Client: An aspartate on one of the target's strands pairs with a nanobody arginine, right beside a hydrophobic patch. The target is the surface-adhesin protein E-like domain-containing protein from Sphingopyxis sp. QXT-31.

Target sequence: MRAMMGMLAIAGAFGMAVPAMAQDWTFVTESDAGSVHYYDSASLKRSGGKVTFWSREDARNADVEDDYPLVSDALEEIDCAADKLRLIEIVDRDDQYQEVERFDFRSEVVWNAIAPNTVAASKRSAVCK

Starting nanobody: EVQLVESGGGLVQPGGSLRLSCAASGFTSSGHAMSWVRQAPGKGLEWVSYIIQRFGSINYADSVKGRFTISRDNSKNTLYLQMNSLRAEDTASYYCARMKSNPRTYDVWGQGTLVTVSS

The two are predicted to dock like this:
């Protein structure tokens, strides 16, 4: 009875199982090099005109060198009124989304101006309402 | 082979300017956090600046803010440090380095280029 039914992928003949998503990656933009940028809309936290959120860069099909991070998640904060952005944390991942490197900037609070026509500007437009 | 090569150091008078270059080979430097670090004669290493270009993140040591500017040319895989309003205390060997996982930890270093600020 147990026949190699591929239980994982098919969930039986009774319907396709749709994987439950713990996050909600919303498309933001595609860079000139072909990286696709998202933000996790489920991670948004708003306080005092600032918004904190996880973002993702997927460079797996981008025109970049082989050693460029395949996937990169970042915890970012945008001060929507001052039009500035800071990095809190970066997690670089492999093509199976496993962490390969992490940077923590919590002790180095630095706000950078958001330049026009950048990926950061697109993120600002997406998260600052 | 992963390599960083600095150039552009030399002798300059106080108040003068220099631009340092750091040519990267064997890896795509724009995909990494890159730093400038300096060492004055007989002193320890002092972090100067970093850039994480893919996130638009740039930072400077307080001692150089407003005088130094880090930048890069992706087409040349090259990092720059524009140094203006130079002072005697800026005299040092300047190194570019690739940042590793923890802040201010580096896994690739250049050979350094000497900057001397003197009358």
């Amino acid at each position: 009875m147990r026949a190699m039914m591929g239980m994982l992928a098919i969930a039986g003949a009774f319907g396709m199982a749709v994987p439950a998503m713990a996050q909600d990656w919303t498309f933001v933009t595609e860079s000139d090099a072909g990286s696709v940028h998202y933000y996790d809309s489920a991670s948004l936290k708003r306080s005092g005109g600032k918004v904190t959120f996880w973002s993702r860069e997927d460079a797996r099909n981008a025109d970049v060198e082989d050693d460029y991070p395949l996937v990169s998640d970042a915890l970012e904060e945008i001060d929507c009124a001052a039009d500035k952005l800071r990095l809190i944390e970066i997690v670089d991942r492999d093509d199976q989304y496993q962490e390969v490197e992490r940077f923590d900037f919590r002790s180095e609070v630095v706000w950078n101006a958001i330049a026009p026509n950048t990926v950061a500007a697109s993120k600002r437009s997406a998260v600052c309402k | 082979e992963v390599q960083l090569v600095e150039s552009g150091g030399g002798l300059v008078q106080p108040g003068g300017s220099l631009r340092l270059s750091c040519a990267a080979s064997g890896f795509t430097s724009s995909g990494h956090a890159m730093s400038w670090v300096r060492q004055a004669p007989g002193k320890g290493l002092e972090w100067v600046s970093y850039i994480i270009q893919r996130f638009g993140s740039i930072n400077y040591a307080d001692s150089v803010k407003g005088r130094f500017t880090i930048s890069r040319d992706n087409s040349k895989n090259t990092l720059y440090l524009q140094m203006n309003s130079l002072r005697a205390e800026d005299t040092a060997s300047y190194y570019c380095a690739r940042m590793k996982s923890n802040p201010r930890t580096y896994d690739v270093w250049g050979q350094g280029t000497l900057v001397t600020v003197s009358s």

Consultant: That pair is target D92 and binder R54, numbering sequentially along each chain rather than by an antibody scheme. The structures and the direction of every binding change are computed, with no measurement to confirm them.

Client: Take S101->G in the binder's CDR3. The serine only grazes target E101, R102 and F103.

Consultant: Predicted affinity rises sharply, and this becomes the working design. G101 forms a backbone-to-backbone hydrogen bond with target D104. Losing the side chain probably lets the loop approach that strand more closely.

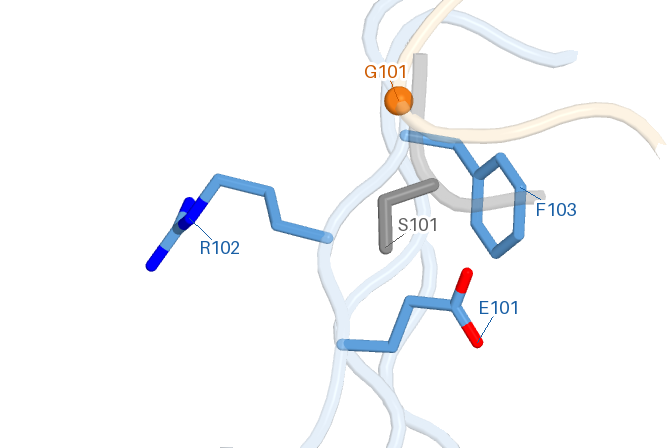
S101->G near target E101, R102 and F103, with the old side chain gray, the new residue orange and target residues blue. Here and below, any dashes link polar atoms that lie close in one sampled model; some don't hold up in repeat predictions, and the text doesn't count them.

Client: What about N102->L next door, where the asparagine brushes target F103 and D104?

Consultant: It is predicted to destabilize the complex badly. Leucine rests against target D104, while binder M99 loses target F103. A greasy side chain is likely a poor neighbor for a carboxylate.

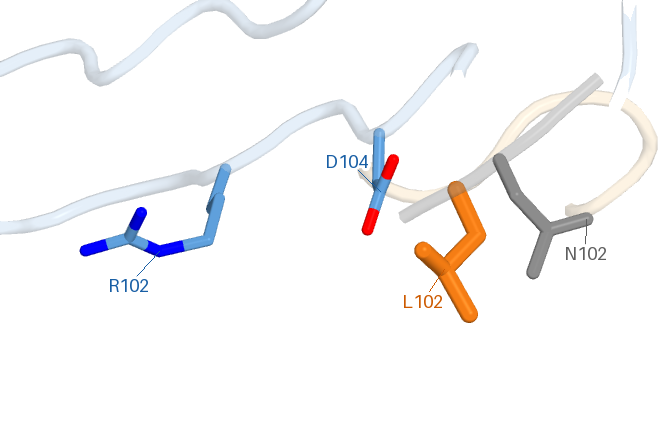
N102->L beside target R102 and D104.

Client: In CDR2, binder I52 lies against target I90 and F105. How does I52->T fare?

Consultant: Predicted affinity falls steeply. No reliable pose emerges, so the new contacts are unknown, but threonine is plausibly too small and polar for that hydrophobic patch.

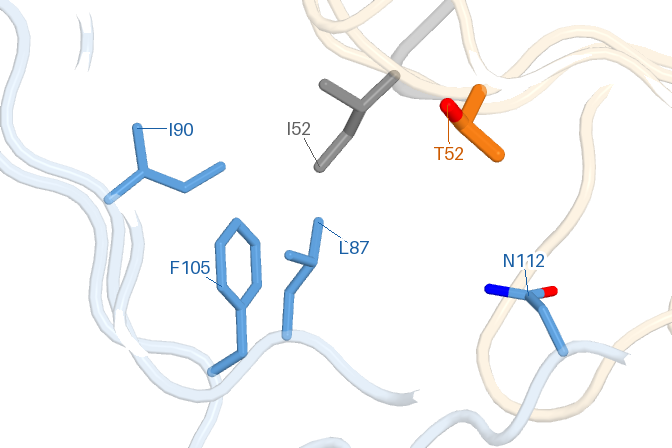
I52->T with target L87, I90, F105 and N112.

Client: And G101->Y, replacing the glycine whose backbone bonds to target D104?

Consultant: A large fall in predicted affinity follows, and the binder cannot be placed with confidence. There may be no room for a ring so near the strand.

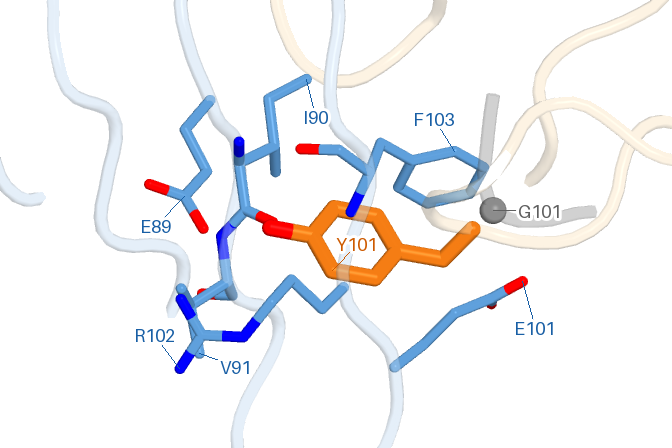
G101->Y laid onto the earlier pose, near target I90, E101 and F103.

Client: Besides its salt bridge to target D92, binder R54 hydrogen-bonds to target S72 and leans on target Y68 and P69. What does R54->L do?

Consultant: It is predicted to destabilize the complex greatly. Leucine touches target E57, S72 and I90, but that packing apparently cannot replace the arginine's charge and hydrogen bonding.

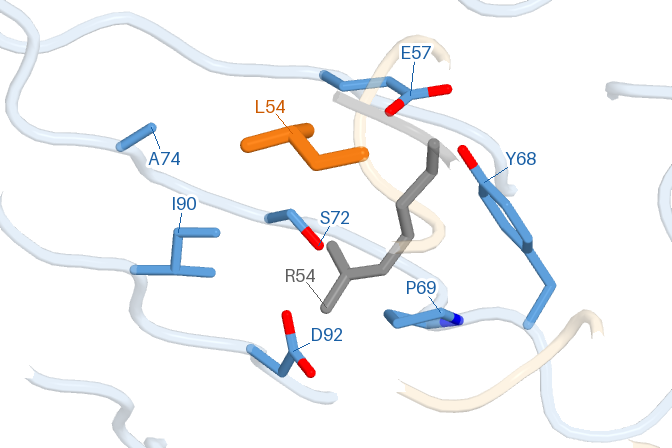
R54->L among target E57, S72, I90 and D92.

Client: Binder N59, in CDR2, rests on target V110. Suppose it is N59->Y.

Consultant: Predicted affinity falls a long way. Tyrosine reaches target L87, V110 and N112, but binder F55 loses target L87 and binder T28 loses target E65. Despite some gains elsewhere, the ring may displace better packing.

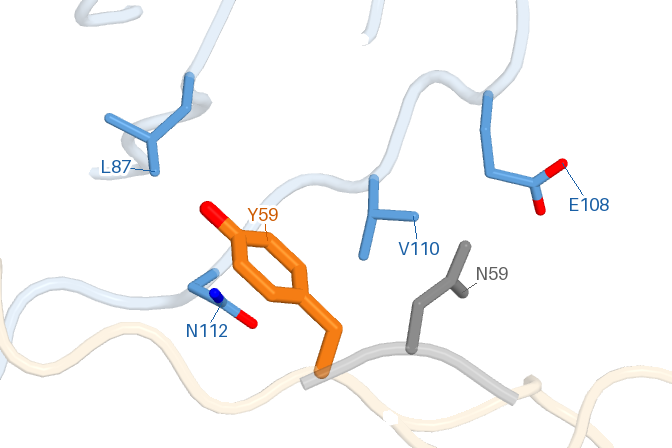
N59->Y with target L87, E108, V110 and N112.

Client: What of M99->I? That CDR3 methionine lies across target F103 and F105.

Consultant: The mutation is predicted to be strongly destabilizing, leaving no dependable pose. A flexible, unbranched chain probably fits those rings in a way that branched isoleucine cannot.

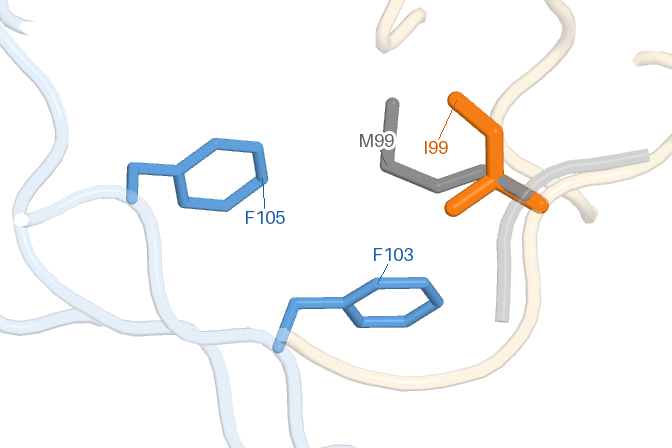
M99->I laid onto the earlier pose, beside target F103 and F105.

Client: Also in CDR3, R104->L changes an arginine that forms a salt bridge with target E108.

Consultant: Predicted affinity falls heavily. Leucine finds no lasting partner, and binder R54 slips off target P69. The lost charge pair is the likeliest cause.

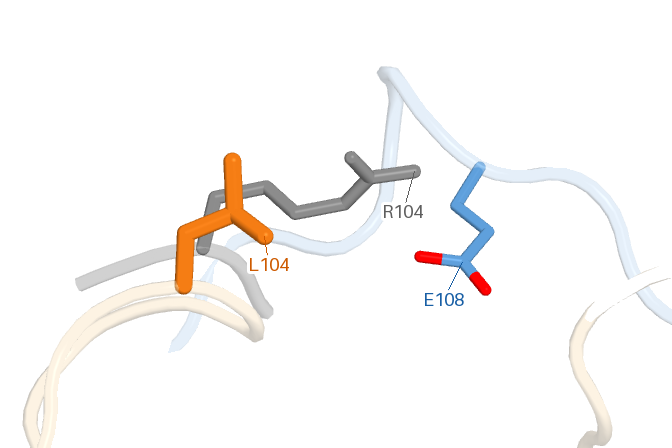
R104->L beside target E108.

Client: Back in CDR2, binder G56 just skims target N112. What happens with G56->A?

Consultant: Predicted affinity rises, and the mutation joins S101->G in the working design. Alanine still hardly meets target N112, but binder F55 gains packing on target S72, and binder S57 on target L87. Replacing glycine may steady the loop for its neighbors.

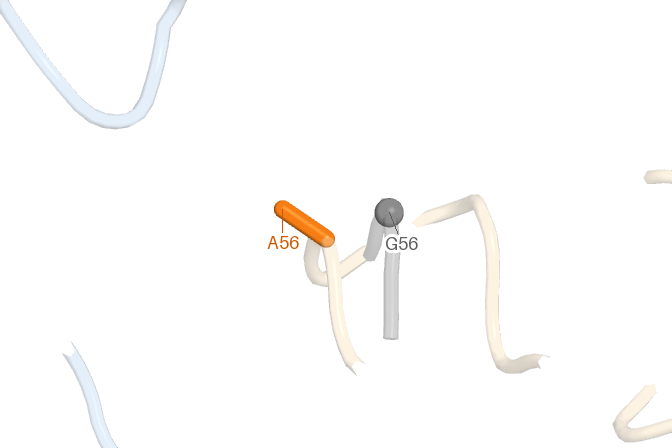
G56->A, with no target residue close enough to draw.

Client: Binder Y50, at the start of CDR2, contacts target F105 and E108. Does Y50->H matter?

Consultant: It is predicted to destabilize the complex severely. The binder adopts a different pose, in which histidine keeps no steady contact. The larger tyrosine ring may help set the orientation.

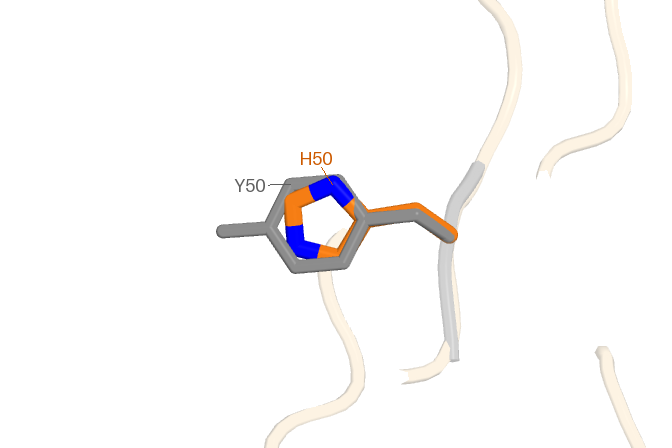
Y50->H with the old binder laid onto the new pose and no target residue near enough to draw.

Client: Now G101->Y on the current working design, where the glycine's backbone bonds to target E101?

Consultant: Predicted affinity again falls sharply, with no trustworthy pose. Binder A56 does not seem to make bulk here any easier to accommodate.

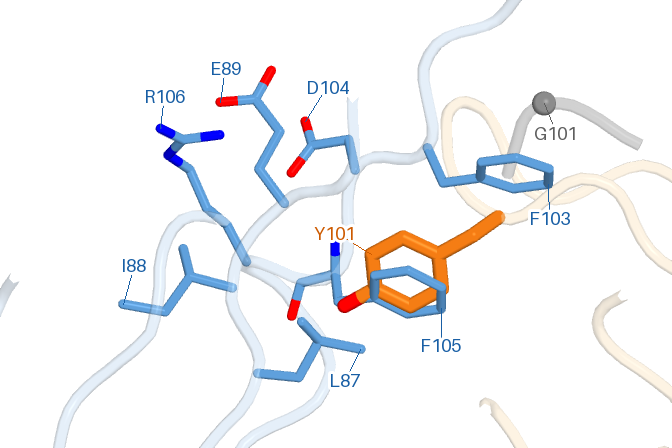
G101->Y laid onto the earlier pose, near target F103, D104 and F105.

Client: R54->S puts a small polar residue in place of the arginine contacting target Y68, P69, S72 and D92.

Consultant: That brings a large fall in predicted affinity. Serine hydrogen-bonds to target D92, but binder F55 and S57 both lose target L87. A short, neutral donor appears to be no substitute for a long, charged one.

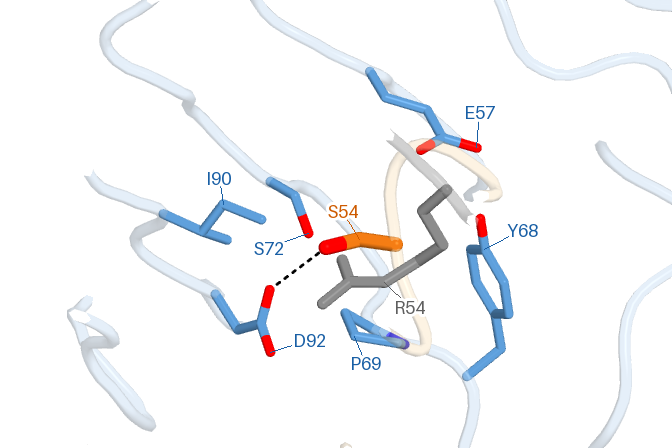
R54->S among target Y68, P69, S72 and D92.

Client: In CDR1, binder G31 lightly touches target Y68 and P69. How about G31->D?

Consultant: The complex is predicted to be much less stable. Aspartate packs against target D67 and Y68 and bonds to the latter's backbone, but its charge sits close to target E65 and D67. Repulsion probably outweighs the added contacts.

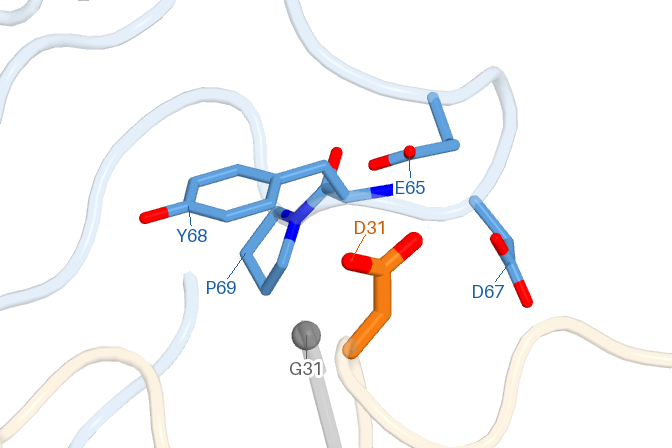
G31->D facing target E65, D67, Y68 and P69.

Client: And R54->G, removing the side chain that meets target Y68, P69, S72 and D92?

Consultant: Predicted affinity falls far below the working design's. Glycine makes only a backbone hydrogen bond to target Y68, presumably too little to offset the missing salt bridge and packing.

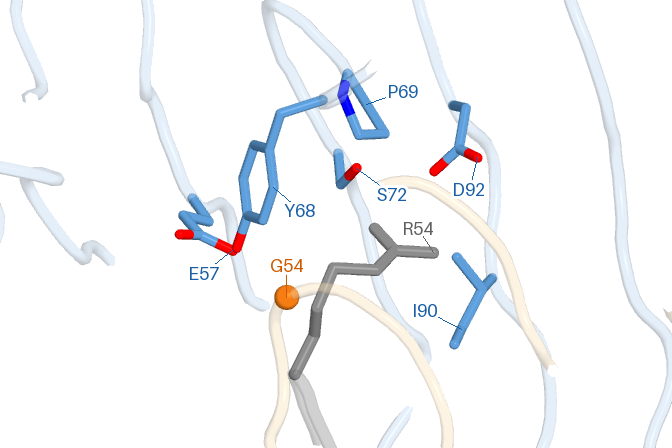
R54->G with target Y68, P69, S72 and D92.

Client: Binder A56 scarcely reaches target N112. What does A56->Y give?

Consultant: Predicted affinity is essentially unchanged, so alanine stays. Tyrosine lies against target T118, V119 and A120 and bonds to the V119 backbone. The contacts don't explain the lack of gain, though both residues might steady the loop equally.

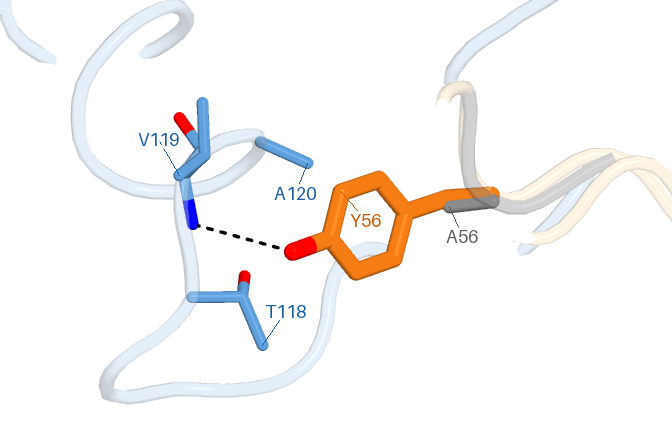
A56->Y beside target T118, V119 and A120.

Client: Binder A33, in CDR1, has no consistent target contact. What about A33->P?

Consultant: It is predicted to stabilize the complex and enters the working design. Proline sits against target F103. Its ring likely adds hydrophobic contact and may also stiffen the backbone.

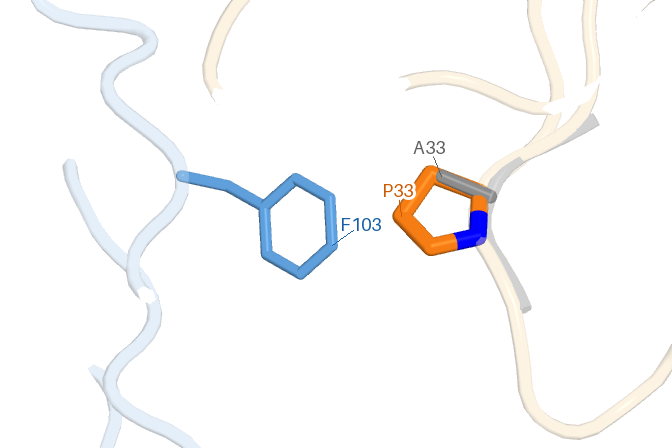
A33->P beside target F103.

Client: In that design, binder R54 contacts target Y68, S72 and D92. How does the variant R54->Y compare?

Consultant: Its predicted affinity falls greatly. Tyrosine merely packs against target S72, and binder I52 and S57 lose target L87. As with leucine, serine and glycine, the absent positive charge is a likely reason.

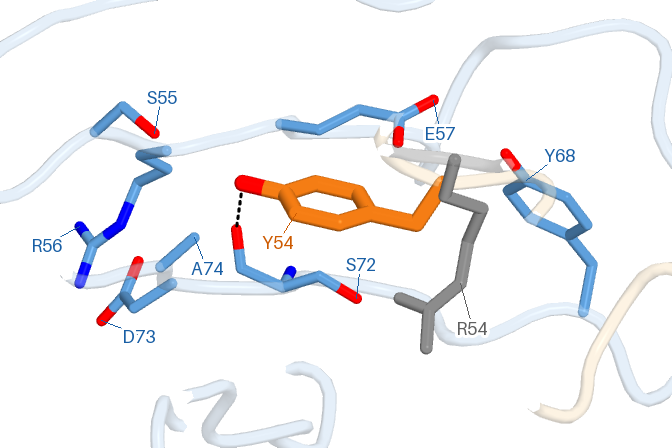
R54->Y among target E57, Y68, S72 and A74.

Client: Which design comes out best overall?

Consultant: The one carrying A33->P/G56->A/S101->G. Its predicted affinity is far above the starting nanobody's, and its interface is confidently modelled.

Final sequence: EVQLVESGGGLVQPGGSLRLSCAASGFTSSGHPMSWVRQAPGKGLEWVSYIIQRFASINYADSVKGRFTISRDNSKNTLYLQMNSLRAEDTASYYCARMKGNPRTYDVWGQGTLVTVSS

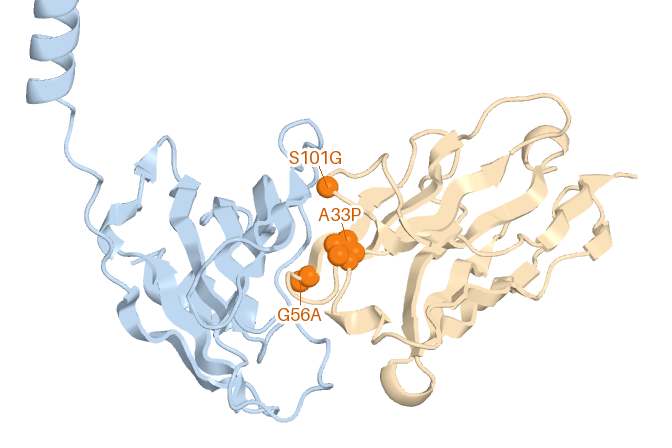
The final complex, with the target pale blue, the binder pale orange and the side chains changed by A33->P/G56->A/S101->G as orange spheres.

Client: So what does this target want from a binder?

Consultant: The predictions favor hydrophobic packing flanked by positive charges. Binder Y50, I52, F55, M99 and P33 cover target L87, I90, F103 and F105, and shape seems to matter as much as greasiness. Around them, binder R54, K100 and R104 pair with target D92, E101 and E108 respectively, although no variant tests binder F55 or K100. In the binder's loops, they favor glycine at 101, proline at 33, and alanine or tyrosine over glycine at 56.

They argue against removing either of those arginines, placing an acid near target E65 and D67, adding a ring at binder 59 or 101, or putting leucine at binder 102. Smaller, more polar residues at binder 50 and 52, and branching at 99, are also disfavored. Extra contacts alone do not ensure higher predicted affinity.